# Mutating a minibinder against a putative IclR family regulator

The target is a putative IclR family transcriptional regulator from Acetoanaerobium.

Target sequence: MSDEKYIMSSLSNALDILDLLSKRNNIGVMDISKEMGISKSSIFKMLYTLEAKGFVRKDYDAKYSLGMKFLEYGFNILNNQSIVEVVMPHIKEIRDRHNETTHLGVIDEDLNVFFMIKESSNASIQMASQIGKKMPYYATAVGKVLISDNLSDELIDRVRKSQFIAFTENTITDSEKFLEHLKMVKKDGYASDMQEYEIGLTCFAMGIKNYTGKTVAAISISGPTDRMTENKKTLLSTLKAQTDNISRELGHILK

Starting binder sequence: LTYPEQLERDHQEAKAYLAAFQAMRAKREAMGRGDPNDPTNRIINHLIRVAQNIIASLERYMS

Folding the sequences together gives this model.
């Protein structure tokens, strides 16, 4: 292929051995040589090097499997990028700057929304939310973002089959109107809950992406409708900047 | 280290990693993030399988 200009063949072959071992365990030099079409002496040298570095393990039977180095690297990747640890300073910054309640929200397989982090406003009038309480996706800004960013034919069908409960006169209770609303959420890059869950309460939310580019959670700012409406432009600007920074820290490459 | 001591150390380390990955999976399930097609869950499940395979292999040579 034309894109092989800078490929080092010996390194590429060694990585292909690792790919093979990730799919098939306990393989001897002869079988690896046959599978890859590379001489047994070359395979042996590559395996010797990989074993010395901990990437493969050789059993008494002279058969090879992936080594302990992958467990070490996997643990480091997964542990060092905890979403809660990454998000917490950003949520505190948003709350400190605007003095409005700020949440990290997620959605489960049953389309229930939950808050994982809450930084409460210091104001006497604020959102009364409970971490871990099930909330409707269709009446929350977090839910709208997470459904919109992950929309598929299957999810559309599930929305159409959902029971919509009117929490206020403003709740969108028709599934087709809700799906149409999500087109604006996707276009705008944020969602609003305009007194749809509780009269007097307005929320804005934006999604955060992990290293795969998938929207895995959302950040919301919530407060009394008058304050939220008056400060909307500034709140959305902060939310955008902070969610972009969080996504970058989670490994998402902005393109 | 002697070969039996190296086997025991590797065995204990692999079991520690297995427990850690299983705890990560359980935490994600409790958070409603248990979809097996989720890329992070795929990584966790793969690492669990690798750890289990290493443990099983080591136990074959431990008396």
């Amino acid at each position: 292929m034309s894109d092989e200009k800078y490929i080092m063949s010996s390194l590429s072959n060694a990585l292909d051995i690792l790919d093979l071992l990730s799919k098939r365990n306990n393989i001897g030099v002869m079988d690896i040589s046959k599978e890859m079409g590379i001489s047994k002496s070359s395979i042996f040298k590559m395996l010797y090097t990989l074993e010395a570095k901990g990437f493969v393990r050789k059993d008494y039977d002279a058969k090879y499997s992936l080594g302990m180095k992958f467990l070490e690297y996997g643990f480091n990747i997964l542990n060092n990028q905890s979403i809660v640890e990454v998000v917490m300073p950003h949520i505190k910054e948003i709350r400190d700057r605007h003095n409005e309640t700020t949440h990290l929200g997620v959605i489960d397989e049953d389309l229930n929304v939950f808050f994982m982090i809450k930084e409460s406003s210091n104001a006497s009038i604020q959102m009364a939310s409970q971490i871990g309480k099930k909330m409707p996706y269709y009446a929350t800004a977090v839910g709208k973002v997470l459904i919109s960013d992950n929309l598929s034919d299957e999810l559309i069908d599930r929305v159409r089959k959902s029971q919509f409960i009117a929490f206020t006169e403003n709740t969108i209770t028709d599934s087709e109107k809700f799906l149409e609303h999500l087109k604006m959420v996707k276009k705008d890059g944020y969602a609003s809950d305009m007194q749809e869950y509780e009269i007097g309460l307005t929320c804005f939310a934006m999604g955060i992406k992990n290293y795969t580019g998938k929207t895995v959670a959302a950040i919301s700012i919530s407060g009394p409708t008058d304050r939220m409406t008056e400060n909307k432009k500034t709140l959305l600007s902060t939310l955008k900047a902070q969610t972009d920074n969080i996504s970058r820290e989670l490994g998402h490459i902005l393109k | 280290l002697t070969y039996p001591e190296q086997l025991e150390r590797d065995h204990q380390e692999a079991k520690a990693y297995l427990a850690a990955f299983q705890a990560m999976r359980a935490k994600r399930e409790a958070m409603g993030r248990g979809d097996p097609n989720d890329p992070t869950n795929r990584i966790i499940n793969h690492l669990i399988r690798v750890a289990q395979n290493i443990i099983a292999s080591l136990e074959r040579y431990m008396s």

All structures and binding outcomes here are computed rather than measured.

## Design 1

What does Y61D do at the end of the binder's second helix?

Prediction: Y61D comes out far ahead of the starting binder. The tyrosine rests against target D59 and Y60 and hydrogen-bonds to target D61. The aspartate keeps the first two contacts, hydrogen-bonds to the backbone of target Y60 and forms a salt bridge with target R57. Target D59 also trades a hydrogen bond with binder S57 for a salt bridge with binder R60. The new charge pairs probably explain the gain, and Y61D is carried forward.

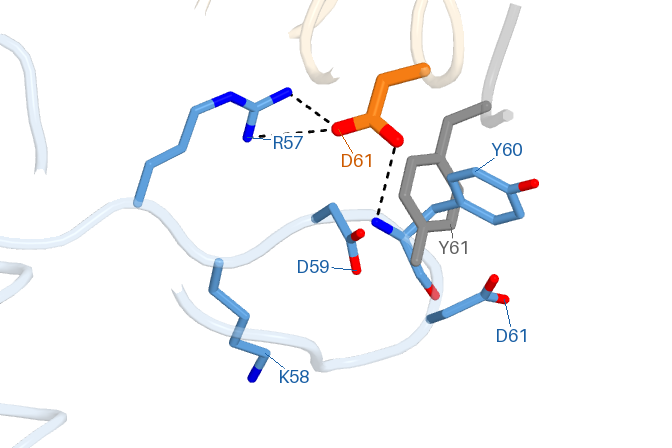
Y61D beside target R57, K58, D59, Y60 and D61, with the old side chain gray, the new one orange and target residues blue. In every panel, a dashed line is a polar contact in that particular model; the description keeps to bonds found in a majority of the models.

## Design 2

How does F21N, in the binder's first helix, affect binding?

Prediction: F21N is predicted to bind far more weakly than the best design so far. The phenylalanine lies against target L71, G74, F75 and L78, a nonpolar patch that a small polar amide would probably cover poorly. The variant cannot be placed reliably on the target, so its contacts are unknown. Binder F21 stays.

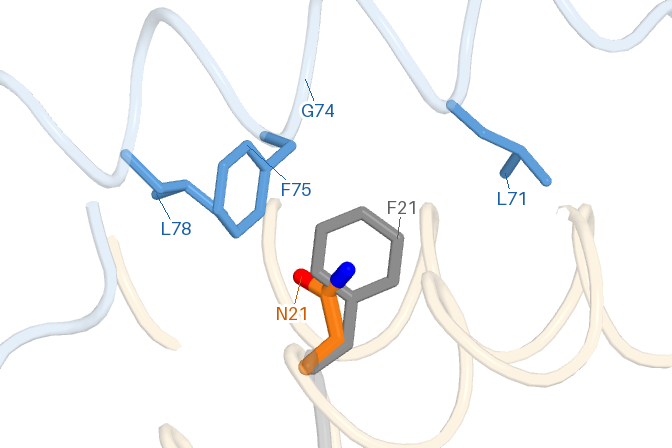
F21N with target L71, G74, F75 and L78, the variant overlaid on the earlier design's pose.

## Design 3

What follows from K27G, further along the first helix?

Prediction: With K27G, predicted affinity is about unchanged. The lysine has no consistent partner, and the glycine only grazes target R248 and E249. Binder A19, R28 and M31 gain contacts with target I253, E249 and H90, respectively, but these bring no evident net benefit. The mutation is not kept.

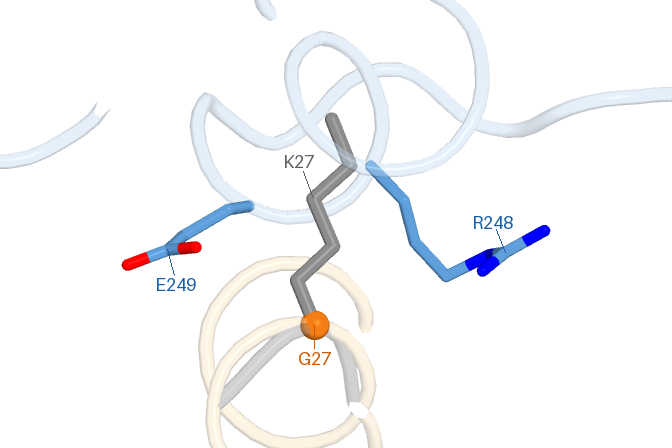
K27G near target R248 and E249, with the old binder overlaid on the new pose.

## Design 4

How does the neighboring mutation R28N fare?

Prediction: R28N comes out behind the best design so far. Neither the arginine nor the asparagine holds a steady contact with the target in this comparison, so the contacts do not explain the loss. Binder R28 is retained.

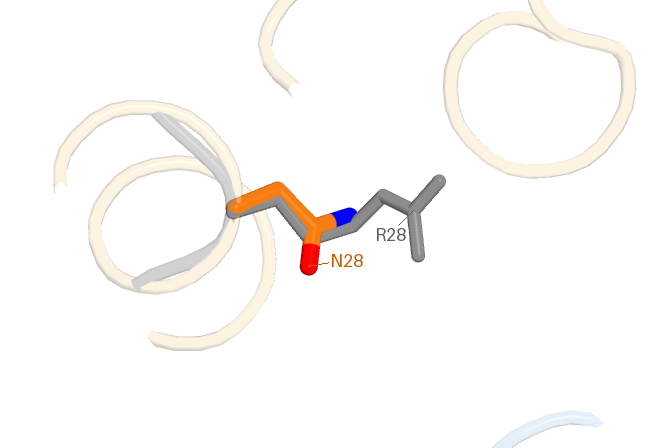
R28N, with the old binder overlaid on the new pose and no target residue near enough to draw.

## Design 5

What happens with H46W in the second helix?

Prediction: H46W is predicted to bind more tightly. The histidine only brushes target S22, whereas the tryptophan settles against target L66 and F70. Binder L47 also gains contact with target L71, while binder R60 loses its salt bridge with target D59. The larger ring plausibly helps by burying more nonpolar surface. The best design so far is now H46W+Y61D.

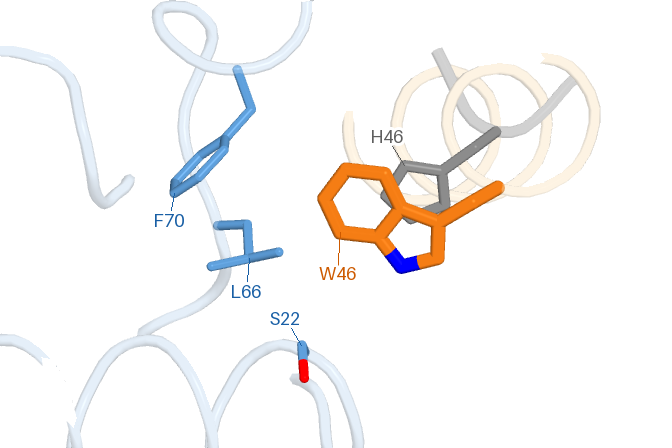
H46W with target S22, L66 and F70.

## Design 6

What is the effect of L47D, one position along?

Prediction: Predicted affinity falls with L47D. The leucine sits against target L71, G74 and L78, but the aspartate makes only glancing contact with these and with target F70. A short, charged side chain probably gives up packing and is costly to strip of water on this nonpolar surface. The leucine stays.

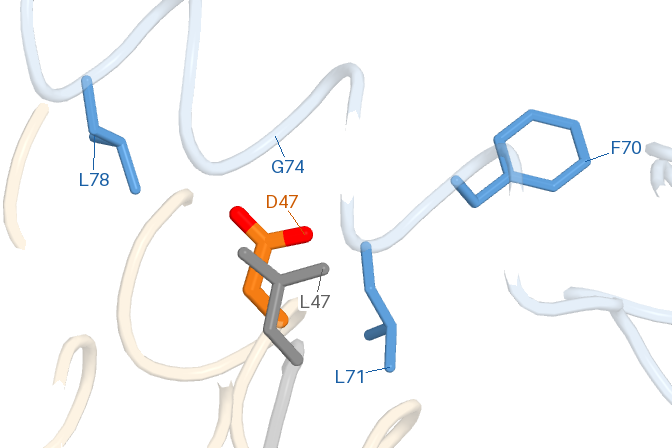
L47D with target F70, L71, G74 and L78.

## Design 7

Does I54L, in the second helix, alter binding?

Prediction: I54L comes out about level with the best design so far. The isoleucine touches target G67, M68 and L71, while the leucine touches target R57 and M68. Binder R60 adds a hydrogen bond to target N26. One set of contacts seems to substitute for the other, and the isoleucine is kept.

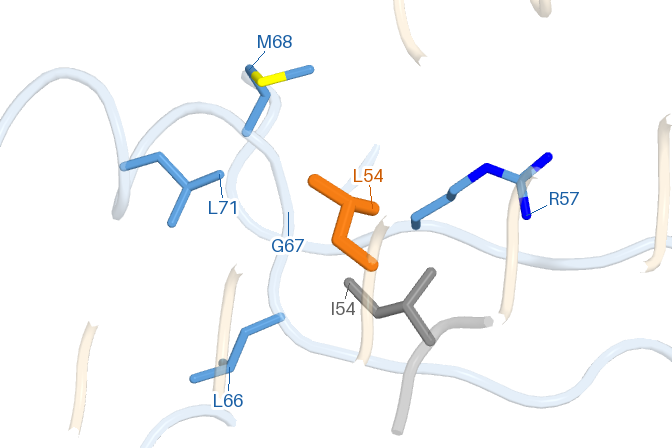
I54L among target R57, L66, G67, M68 and L71.

## Design 8

What does L58D do, a turn further along the second helix?

Prediction: L58D is predicted to bind more weakly. The leucine leans on target R57, and the aspartate forms a salt bridge with it instead. However, binder D61 loses its own bridge to that arginine and its contact with target D59. Binder Y3 and I54 gain contacts with target Y60 and R57, respectively, without making up the difference. The two binder aspartates may be competing for one partner, and L58D is dropped.

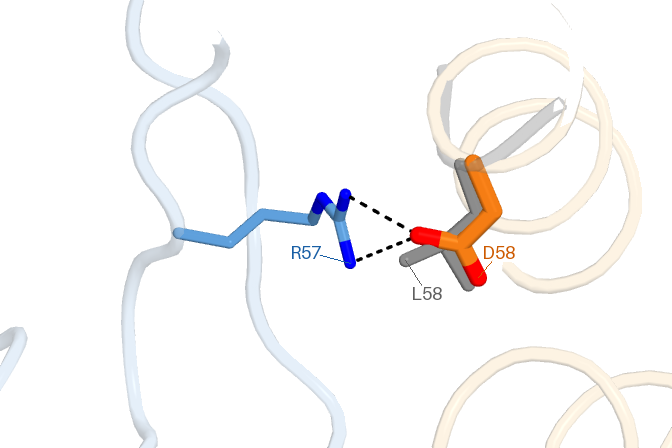
L58D beside target R57, with the old binder overlaid on the new pose.

## Design 9

How does Y3R, near the start of the first helix, compare?

Prediction: Y3R leaves predicted affinity about where it was. Neither side chain engages the target consistently here, which may be why the swap matters little. A hydrogen bond appears between binder N53 and target N25 without a clear benefit. The tyrosine remains.

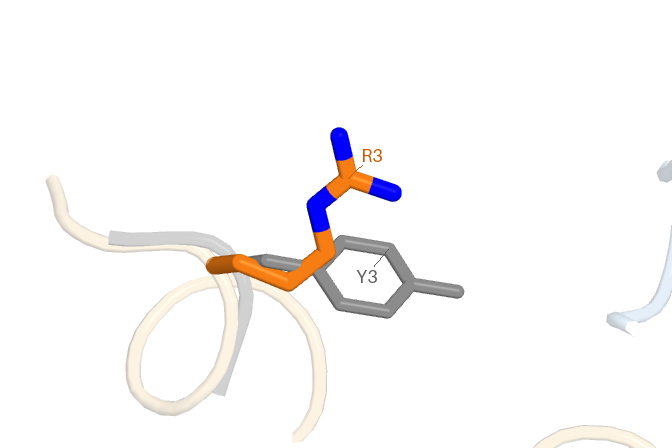
Y3R, with the old binder overlaid on the new pose and no target residue within drawing range.

## Design 10

What comes of R33K in the loop between the binder's helices?

Prediction: R33K is predicted to bind about as tightly as the best design so far. The arginine only skims target E85, and the lysine, also positive, has no stable contact. There seems to be little interaction to lose, and the mutation is set aside.

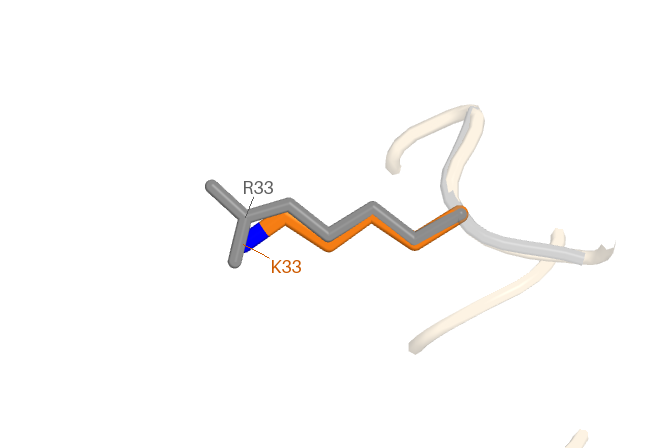
R33K, with the old binder overlaid on the new pose and no target residue close enough to show.

## Design 11

Back in the first helix, what does F21L do?

Prediction: F21L comes out behind in the prediction. Where the phenylalanine spans target L71, G74, F75 and L78, the leucine reaches only F75. Binder Y17 also loses contact with target E72, although binder A16 now meets target I253 and binder R60 hydrogen-bonds to target N26. Together with F21N, this suggests that the site needs the ring's breadth as well as its nonpolar character. The phenylalanine is retained.

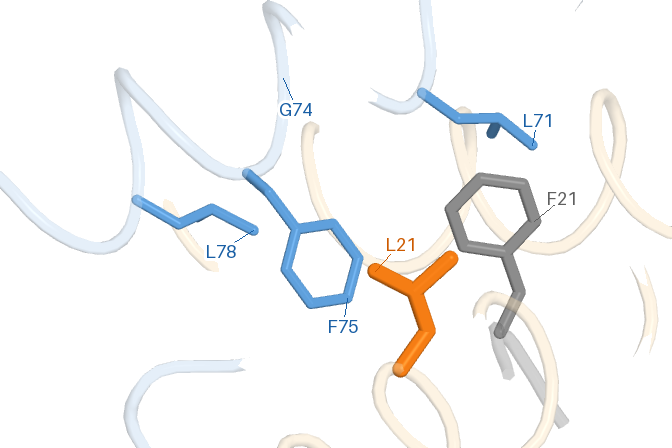
F21L with target L71, G74, F75 and L78.

## Design 12

How does the binder's loop respond to R33Y?

Prediction: Predicted affinity holds roughly steady with R33Y. Like the arginine, the tyrosine only brushes target E85. Since both lysine and tyrosine are tolerated, this position probably contributes little to the interface. R33Y is not carried forward.

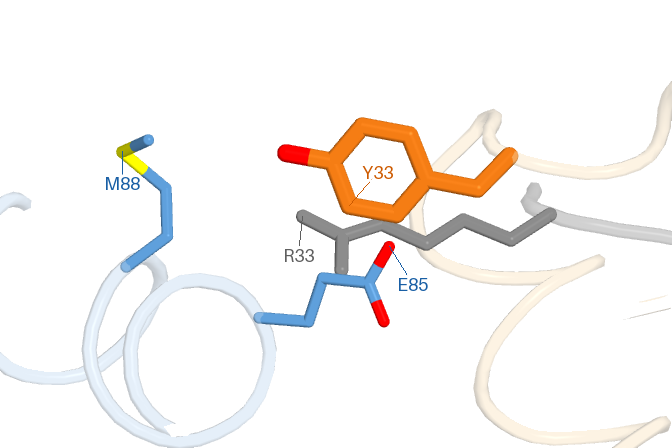
R33Y near target E85 and M88.

## Design 13

What happens when I54Y puts a ring on the second helix?

Prediction: I54Y finishes about even with the best design so far. The tyrosine keeps the isoleucine's contacts with target G67 and M68 but exchanges target L71 for R57. Binder L47 also loses target L71, while binder R60 gains a hydrogen bond to target N26 and a salt bridge with target D59. Gains and losses appear to cancel, so the isoleucine stays.

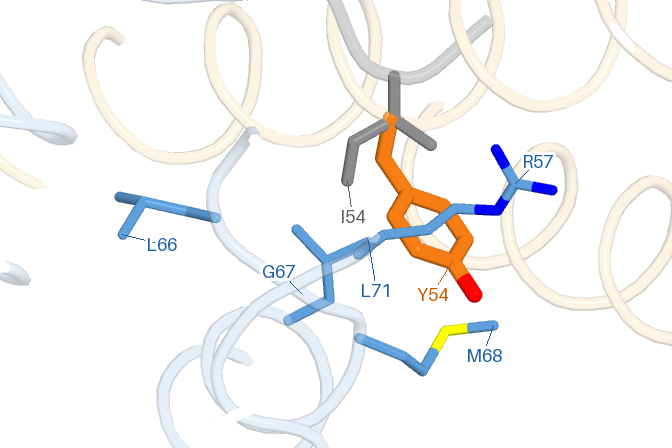
I54Y among target R57, L66, G67, M68 and L71.

## Design 14

What is the result of L58I in the second helix?

Prediction: L58I makes little difference to predicted affinity. Both leucine and isoleucine rest against target R57. Unlike aspartate, a nonpolar side chain here presumably leaves that arginine free to pair with binder D61. The leucine is kept.

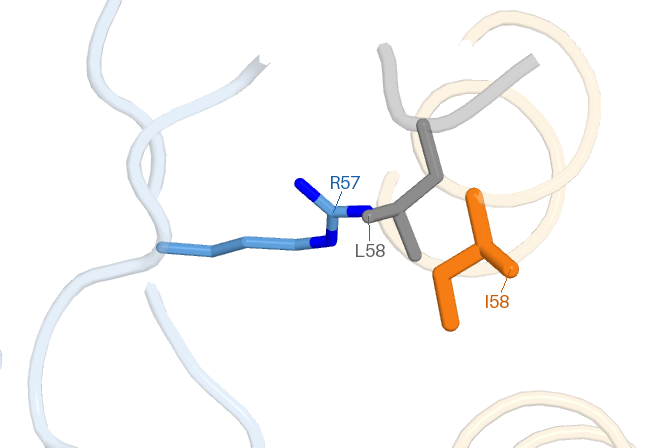
L58I beside target R57.

## Design 15

What does the charge reversal E13R do in the first helix?

Prediction: E13R is predicted to bind about as well as the best design so far. Glutamate and arginine both lie against target M68. That contact probably relies on the side chain's hydrocarbon stretch more than its charged tip. The mutation is not adopted.

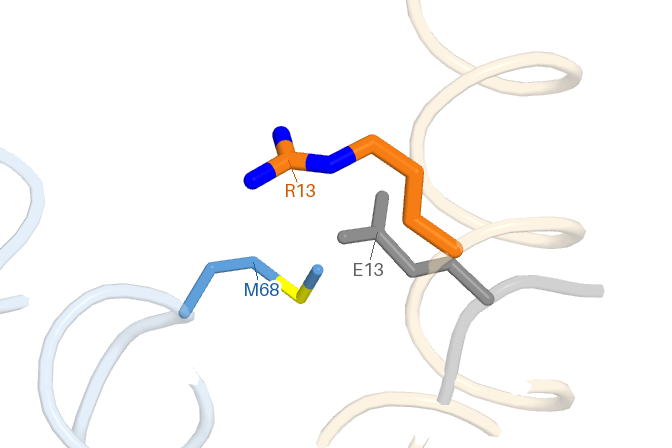
E13R beside target M68.

## The resulting binder

The best design overall is H46W+Y61D, from design 5. It comes out far ahead of the starting binder in the prediction, and its interface is modelled with confidence.

Final binder sequence: LTYPEQLERDHQEAKAYLAAFQAMRAKREAMGRGDPNDPTNRIINWLIRVAQNIIASLERDMS

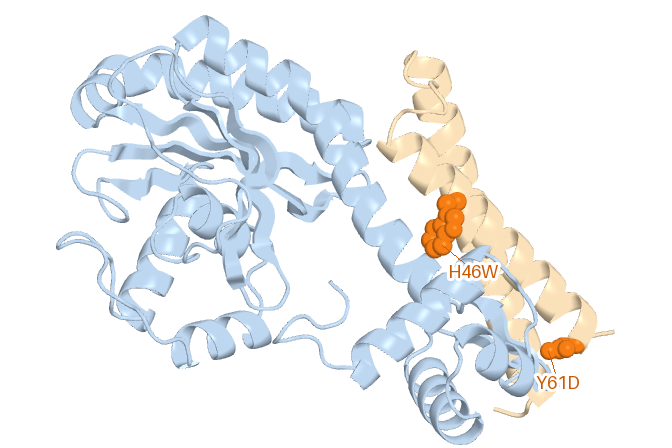
The whole complex, with the target pale blue, the binder pale orange and the H46W+Y61D side chains as orange spheres.

## What this target wants from a binder

The predictions favor broad nonpolar coverage of target L66, M68, F70, L71, G74, F75 and L78. On the binder, that means phenylalanine at 21, a hydrophobic side chain such as leucine at 47, and a large ring such as tryptophan at 46. Binder Y17, M24, I43, I44 and V50 also line this surface, though no design tests them.

At the charged patch around target R57 and D59, the predictions favor aspartate at binder position 61, with leucine or isoleucine at 58. They also prefer arginine to asparagine at binder position 28. That arginine pairs with target E85 in the final complex, a possible reason that the R28N comparison itself does not show. Binder positions 3, 13, 27, 33 and 54 tolerate the substitutions tried, with no predicted gain.

The predictions argue against shrinking binder F21, putting short polar or charged side chains on the nonpolar patch, and adding a second acid at binder position 58, where it may compete for target R57.